The most distinctive residue of the site was an arginine on an exposed strand of the target, with hydrophobic side chains close by. The target was an SDR family oxidoreductase from the Terrabacteria group, and the sequence used may be a single domain of it. Enzymes of this family typically bind a nicotinamide cofactor. The binder was a minibinder of 92 residues. No structure or change in binding described here was measured; all of them were computed.

Target sequence: MRRQWACELGPHGVRVVTLRTGGIPESMPDVTETAPFRQQMTDATLLGRPATLADVGRVAAFVVSDHARTLTSTQVNISCGALVD

Starting binder sequence: SGKERFIINIEIYVPKKQAKKAKKILEAEAKDLKKLPKDKKAIKSAKVSVKPADDGNPNFVNVNLHFDVEVDADSPEAKRLRKILEKLLAGQ

Co-folded model of the target and the binder:
């Protein structure tokens, strides 16, 4: 699916960034019922580990910083390889 | 320098059966993020919604956390926002 983005360069131009995390086992209850899904999420990664909620927070903090001011109208895959681009 | 406005979407891949619970948890987190200093409010809105899964798997959905944010990158408010984001959901 493709979103329509407007890149505005006015005085208050809006940056729009999407972080695609893939599965985050940490966000699920740690019980027997969810164990297969939590394992599936981990197994899908190329790095052998899924993103944690802390990882997501750190990337989000970077995205709003001036160091990331050129990032806009894009999706950033932070799934540790679980999602394909 | 100056204020910049951002729209940040965080799309989390979640089993459909867990989507309501995940949405509720993330909505609670979004409420906490809007408790910024009363002099300035960097987060203009924070919303949670459910969307089709990234990979099209019918047993999963994406839970989207949408932030509309405006900050001066060098301000104390921006530093606090970055710290809060670094700890997003980390205290669960």
């Amino acid at each position: 699916m493709r979103r329509q983005w407007a890149c505005e360069l006015g005085p208050h131009g809006v940056r729009v960034v999407t972080l695609r995390t893939g599965g985050i086992p940490e966000s699920m209850p740690d019980v027997t019922e969810t164990a297969p899904f939590r394992q599936q999420m981990t197994d899908a990664t190329l790095l052998g580990r899924p993103a944690t909620l802390a990882d997501v927070g750190r990337v989000a903090a970077f995205v709003v910083s001036d160091h990331a001011r050129t990032l806009t109208s894009t999706q950033v895959n932070i799934s540790c390889g679980a999602l394909v681009d | 320098s100056g204020k910049e406005r951002f729209i940040i979407n965080i799309e989390i891949y979640v089993p459909k059966k867990q989507a309501k619970k995940a949405k509720k948890i993330l909505e609670a987190e979004a409420k906490d993020l809007k408790k910024l200093p009363k002099d300035k409010k960097a987060i203009k809105s924070a919303k949670v919604s459910v969307k089709p899964a990234d990979d099209g798997n019918p047993n999963f959905v994406n839970v989207n956390l949408h932030f509309d944010v405006e900050v001066d990158a060098d301000s104390p408010e921006a530093k606090r926002l970055r710290k809060i984001l670094e700890k997003l959901l980390a205290g669960q």

That arginine was R15 of the target, in the strand running from V14 to R20. The first strand of the binder lay alongside it, and the two backbones were hydrogen-bonded from R15 to G22. Binder E4 formed a salt bridge with R15. Beside this pairing, target A60, A61, V63 and V64 offered a small, greasy helical surface to the binder's second helix, while M28, F37 and M41 made a hydrophobic patch near the end of the binder's first strand. The starting design was the first baseline, and a substitution was carried forward only when it was predicted to improve on the baseline of the time.

The first design carried I to T at position 12, near the end of the binder's first strand. Given this substitution, the model would expect diminished binding. I12 had rested against target I24, whereas T12 made only slight contact with T21 and G22. The smaller, more polar side chain probably gave up hydrophobic contact. The baseline was unchanged.

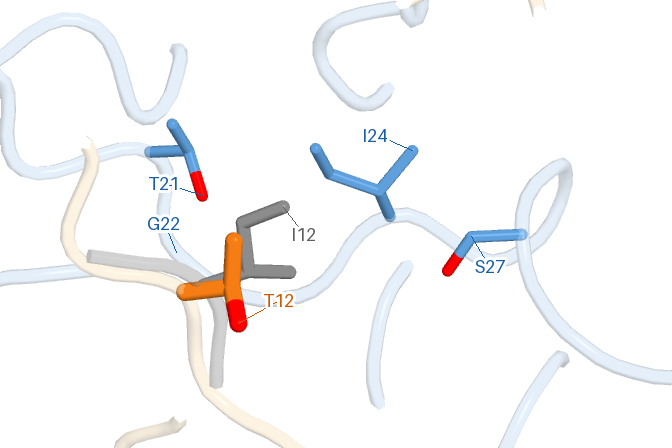
Close-up of I to T at position 12, with the old side chain in gray, the new one in orange and target residues T21, G22, I24 and S27 in blue. These views use one predicted model apiece and draw its polar contacts as dashes; the discussion ignores those that don't recur across predictions.

The next design had D to L at position 54, in a loop. With L54 in place, the binder would likely bind the target worse. D54 had formed a salt bridge with target R20 and touched L83; L54 kept only a faint contact with R20. Binder E11 moved against R20 but formed no salt bridge with it, so the likely cost was an arginine left without a charged partner. The baseline stayed as it was.

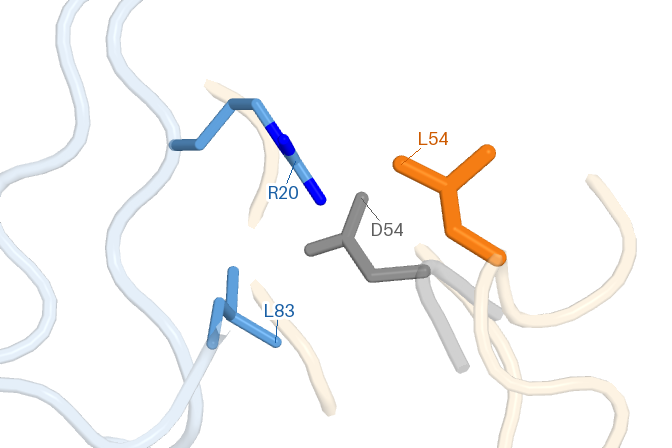
Close-up of D to L at position 54, with target residues R20 and L83.

Two substitutions came together in the following design: A to L at position 73 and L to F at position 89, both in loops. For this double mutant, target binding was predicted to be enhanced. A73 had touched target D66, and L73 lay against V64 instead. F89 kept the contact of L89 with L53 and added V56. Both changes enlarged a hydrophobic side chain, which plausibly suited these neighbors, but their shares could not be separated. Both were carried forward.

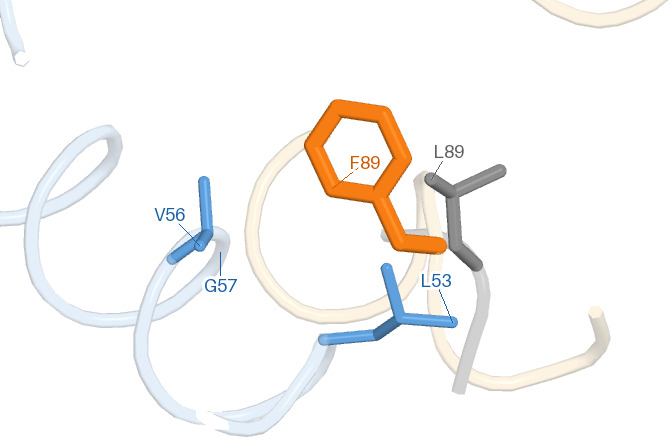
Close-up of L to F at position 89, with target residues L53, V56 and G57.

On this new baseline, Q was changed to L at position 92, the last residue of the binder. In the presence of this substitution, binding to the target appeared unaffected in the prediction. Q92 had already touched target L53; L92 kept that contact and added S27. A polar serine probably offers leucine little. The substitution was not kept.

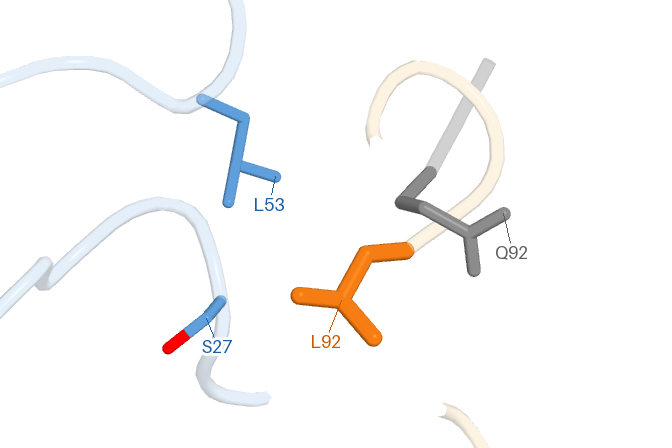
Close-up of Q to L at position 92, with target residues S27 and L53.

Position 85, in the second helix, then went from L to F. Given F85, the model would expect improved binding. Old and new side chains met the same target residues, A60, A61 and V64, so the list of contacts alone does not explain the gain. The larger aromatic ring may have covered more of this small-residue surface. F85 joined the baseline.

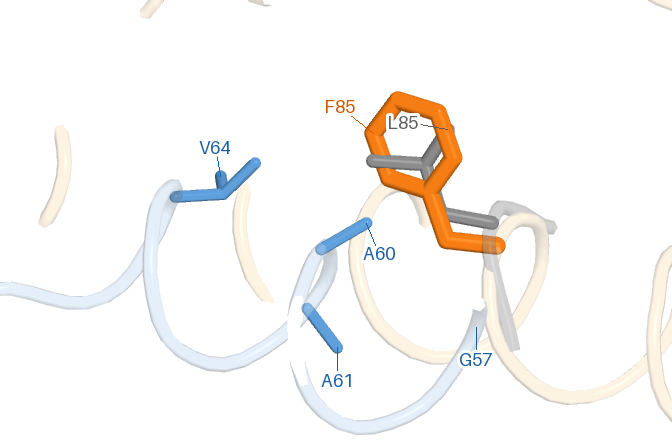
Close-up of L to F at position 85, with target residues G57, A60, A61 and V64.

The next design combined F to Q at position 6, in the first strand, with P to D at position 15, at its end. A binder with both changes would likely bind the target worse. Q6 made hydrogen bonds to R15 and to the backbone of V64. P15, however, had rested against M28, F37 and M41, and D15 only grazed M28, P29 and T34. A charged side chain is poorly suited to a hydrophobic patch, so position 15 may have carried the loss, although the pair was not separated. Neither change was kept.

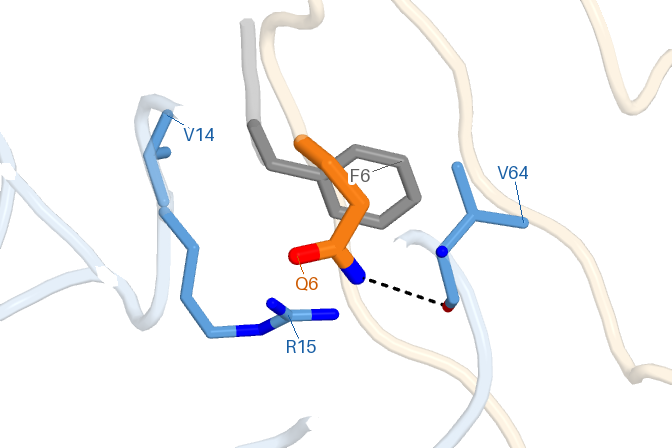
Close-up of F to Q at position 6, with target residues V14, R15 and V64.

Another pair followed: I to D at position 7, in the first strand, and A to L at position 90, in a loop near the binder's end. For this mutant, target binding was predicted to be preserved. D7 kept its backbone hydrogen bonds with R15 and V17 and its contact with V16, but lost V14. L90 gained a contact with L53 beside A54. Hydrophobic contact lost at one position may have been offset at the other. The baseline did not change.

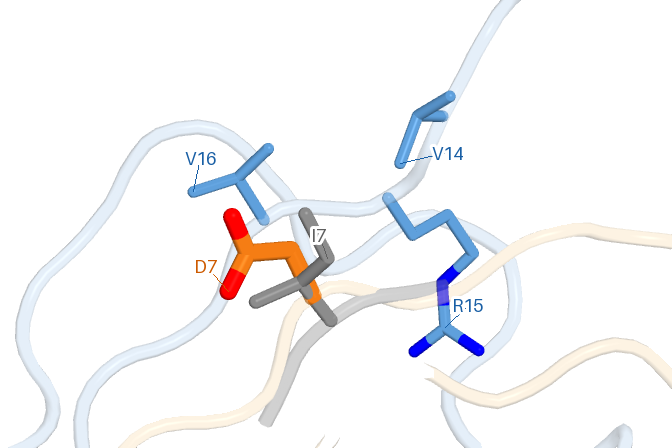
Close-up of I to D at position 7, with target residues V14, R15 and V16.

Position 54 was then changed from D to R. In the presence of R54, binding appeared unaffected, according to the model. The salt bridge with R20 was replaced by two like charges side by side, yet binder E11 now formed a salt bridge with R20. That substitute partner, absent with L54, may explain why the reversal of charge was tolerated. D54 was retained.

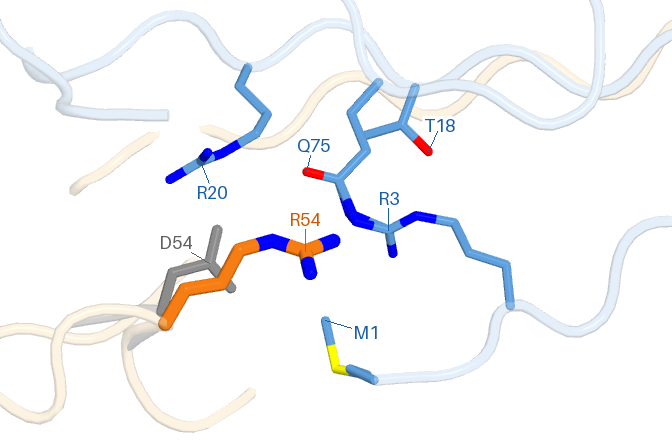
Close-up of D to R at position 54, with target residues M1, R3, T18, R20 and Q75.

The next design paired I to A at position 8, in the first strand, with F to L at position 85. Given both, the model would expect binding to be greatly diminished. I8 had lain against V63 and V64, and A8 scarcely reached V17. L85 still touched A60, A61 and V64. Returning to leucine at position 85 undid an earlier predicted gain, and the short alanine probably added to the loss, but the two effects were not isolated. The baseline was left alone.

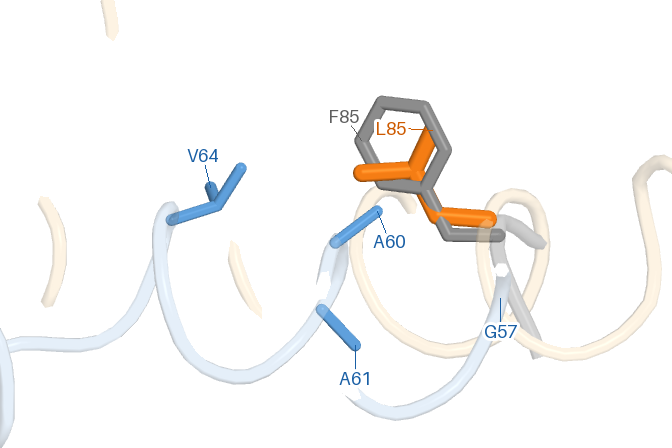
Close-up of F to L at position 85, with target residues G57, A60, A61 and V64.

Position 85 was next changed from F to G, alone. With G85, the binder would likely bind the target far worse. All contact with A60, A61 and V64 disappeared, leaving a marginal touch on H67, and several first-strand contacts shifted as well. Glycine has no side chain with which to cover the hydrophobic surface, the likeliest reason for the fall. F85 remained.

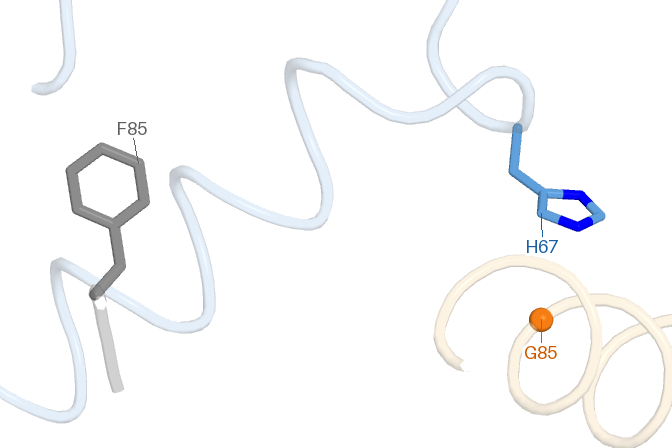
Close-up of F to G at position 85, with the old binder laid onto the new pose and target residue H67 drawn.

One residue further along the helix, position 86 went from E to F. For this mutant, target binding was predicted to be diminished. E86 had touched R58 and A61; F86 kept only R58. Losing a negative charge beside an arginine probably hurt, although no salt bridge had been seen there. The baseline kept E86.

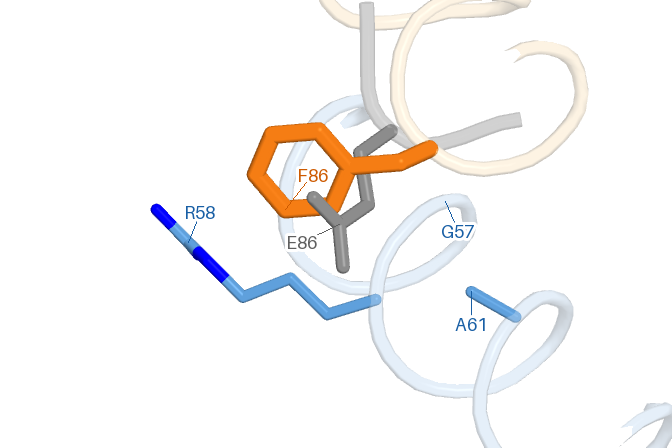
Close-up of E to F at position 86, with target residues G57, R58 and A61.

The following design had I to Y at position 8. In the presence of Y8, binding to the target appeared greatly diminished in the prediction. Y8 still met V63 and V64 and even added V17, so the contacts do not account for the loss. The bulkier, partly polar side chain may have been a poor fit among the valines. I8 was retained.

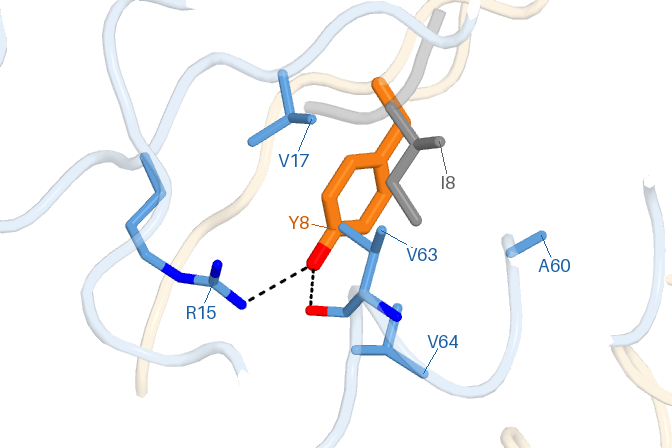
Close-up of I to Y at position 8, with target residues R15, V17, A60, V63 and V64.

Position 6 was then changed from F to I. Given I6, the model would expect improved binding. F6 had rested against R15 alone, while I6 touched both R15 and V64, and binder E4 regained its salt bridge with R15. A smaller aliphatic side chain probably suited this place better than an aromatic ring. I6 entered the baseline.

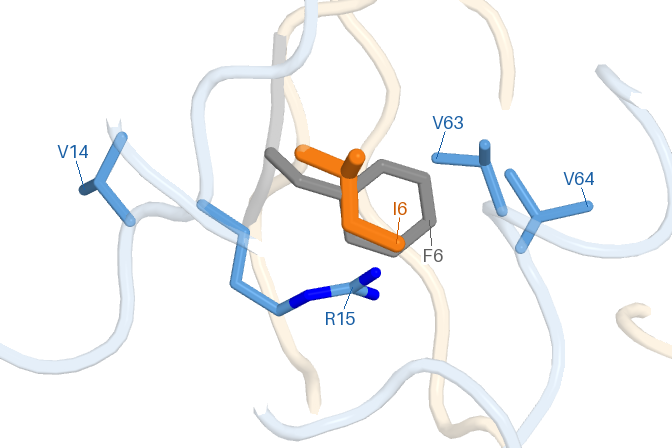
Close-up of F to I at position 6, with target residues V14, R15, V63 and V64.

The same position next went from I to Y. With Y6, the binder would likely bind the target far worse. Y6 kept both contacts and gained a hydrogen bond to R15, but E4 no longer lay against that arginine. The added bulk probably cost more than the hydrogen bond returned. The baseline kept I6.

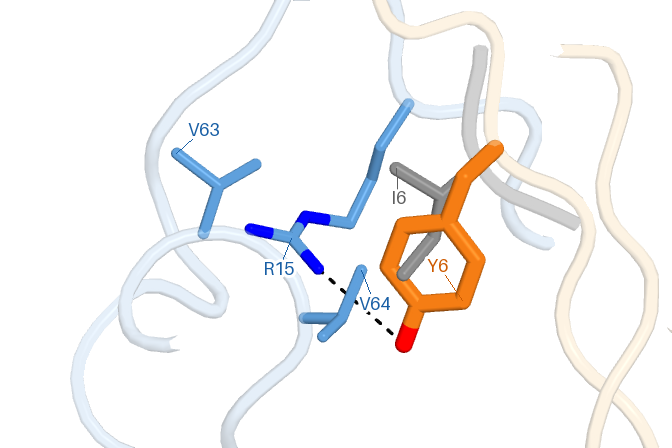
Close-up of I to Y at position 6, with target residues R15, V63 and V64.

At position 11, in the first strand, E was changed to R. For this mutant, target binding was predicted to be preserved. R11 came close to the like charge of R20, but it gained a hydrogen bond to Q75 and kept its contact with T18. The backbone hydrogen bonds with L19 and T21, which do not depend on the side chain, also remained and probably helped to hold the strand. The substitution was not adopted.

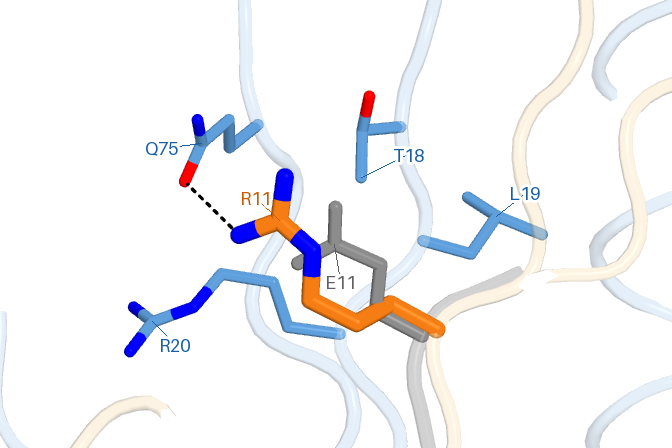
Close-up of E to R at position 11, with target residues T18, L19, R20 and Q75.

Position 13, at the end of the same strand, went from Y to P. In the presence of P13, binding appeared unaffected, according to the model. Y13 had shared backbone hydrogen bonds with G22 and touched G22 and G23; P13 kept only the contact with G22. New contacts from I10 to L19, I12 to T21 and K21 to P29 may have made up the difference. Y13 stayed.

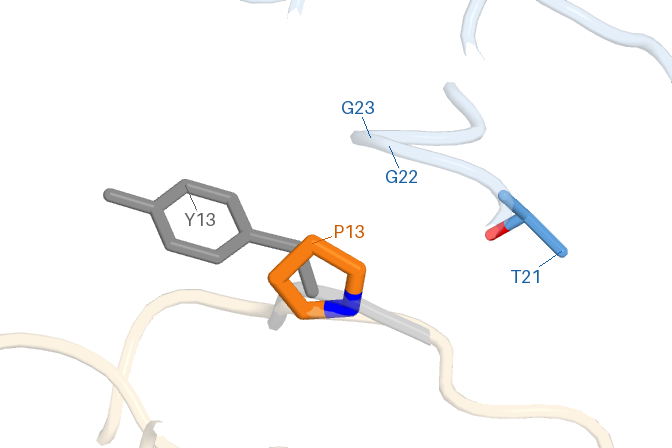
Close-up of Y to P at position 13, with target residues T21, G22 and G23.

A further design joined E to Y at position 11 with L to S at position 81, in the second helix. Given the two substitutions, the model would expect diminished binding. Y11 kept T18 and the backbone pairing and added R20. S81, by contrast, lost the contact of L81 with V64, and L73 and R82 also lost theirs. The small polar serine was the likelier cause, but the pair was never split. The baseline stood.

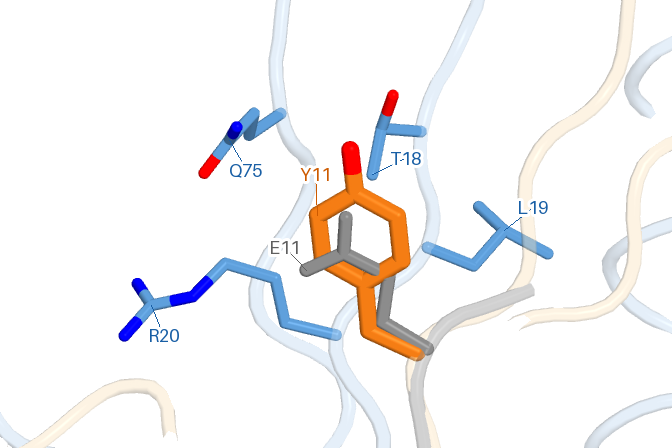
Close-up of E to Y at position 11, with target residues T18, L19, R20 and Q75.

The best design overall was therefore the one that introduced I6, which also carried L73, F85 and F89. It was predicted to bind far better than the starting design, with a confidently modelled interface; whether it binds in reality is unknown.

Final binder sequence: SGKERIIINIEIYVPKKQAKKAKKILEAEAKDLKKLPKDKKAIKSAKVSVKPADDGNPNFVNVNLHFDVEVDLDSPEAKRLRKIFEKLFAGQ

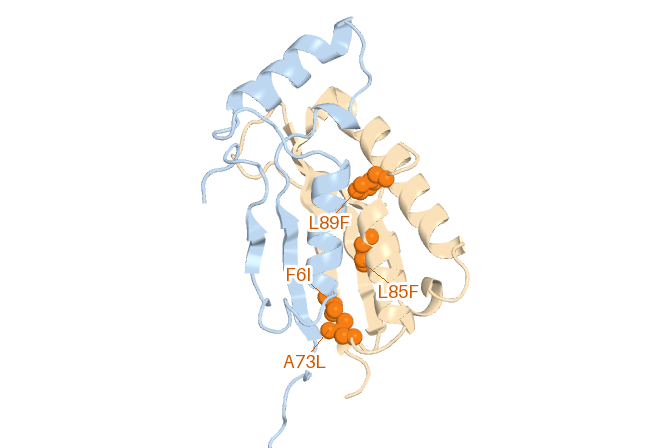
The whole final complex, with the target in pale blue, the binder in pale orange and the side chains that differ from the start as orange spheres.

Taken together, the predictions favored a binder that paired its first strand with the target's V14 to G22 stretch and covered the neighboring helical surface with well-sized hydrophobic side chains. Position 85 was the clearest case: phenylalanine was preferred to leucine against A60, A61 and V64, and glycine was heavily penalized. Positions 6 and 8 favored isoleucine beside R15 and the valines, and tyrosine was strongly disfavored at both, even where it kept its contacts. Alanine at position 8 also looked unfavorable, though it was seen only alongside a change at position 85. Position 12 favored isoleucine over threonine near I24.

Other lessons carry more doubt. Larger hydrophobic side chains at positions 73 and 89 helped as a pair. Proline at position 15 and leucine at position 81 appeared worth keeping on hydrophobic ground, but their replacements were always accompanied by another change. Near the target's arginines, glutamate was preferred to phenylalanine at position 86, beside R58. At position 54, beside R20, leucine was unfavorable while arginine was tolerated, so an acid there was not strictly required. Positions 11, 13 and 92 accepted at least one quite different side chain without a predicted change. The predictions thus advise against trimming or adding polarity where the binder meets A60, A61, V63 and V64, and against assuming that a bulkier side chain or an extra hydrogen bond will improve the fit.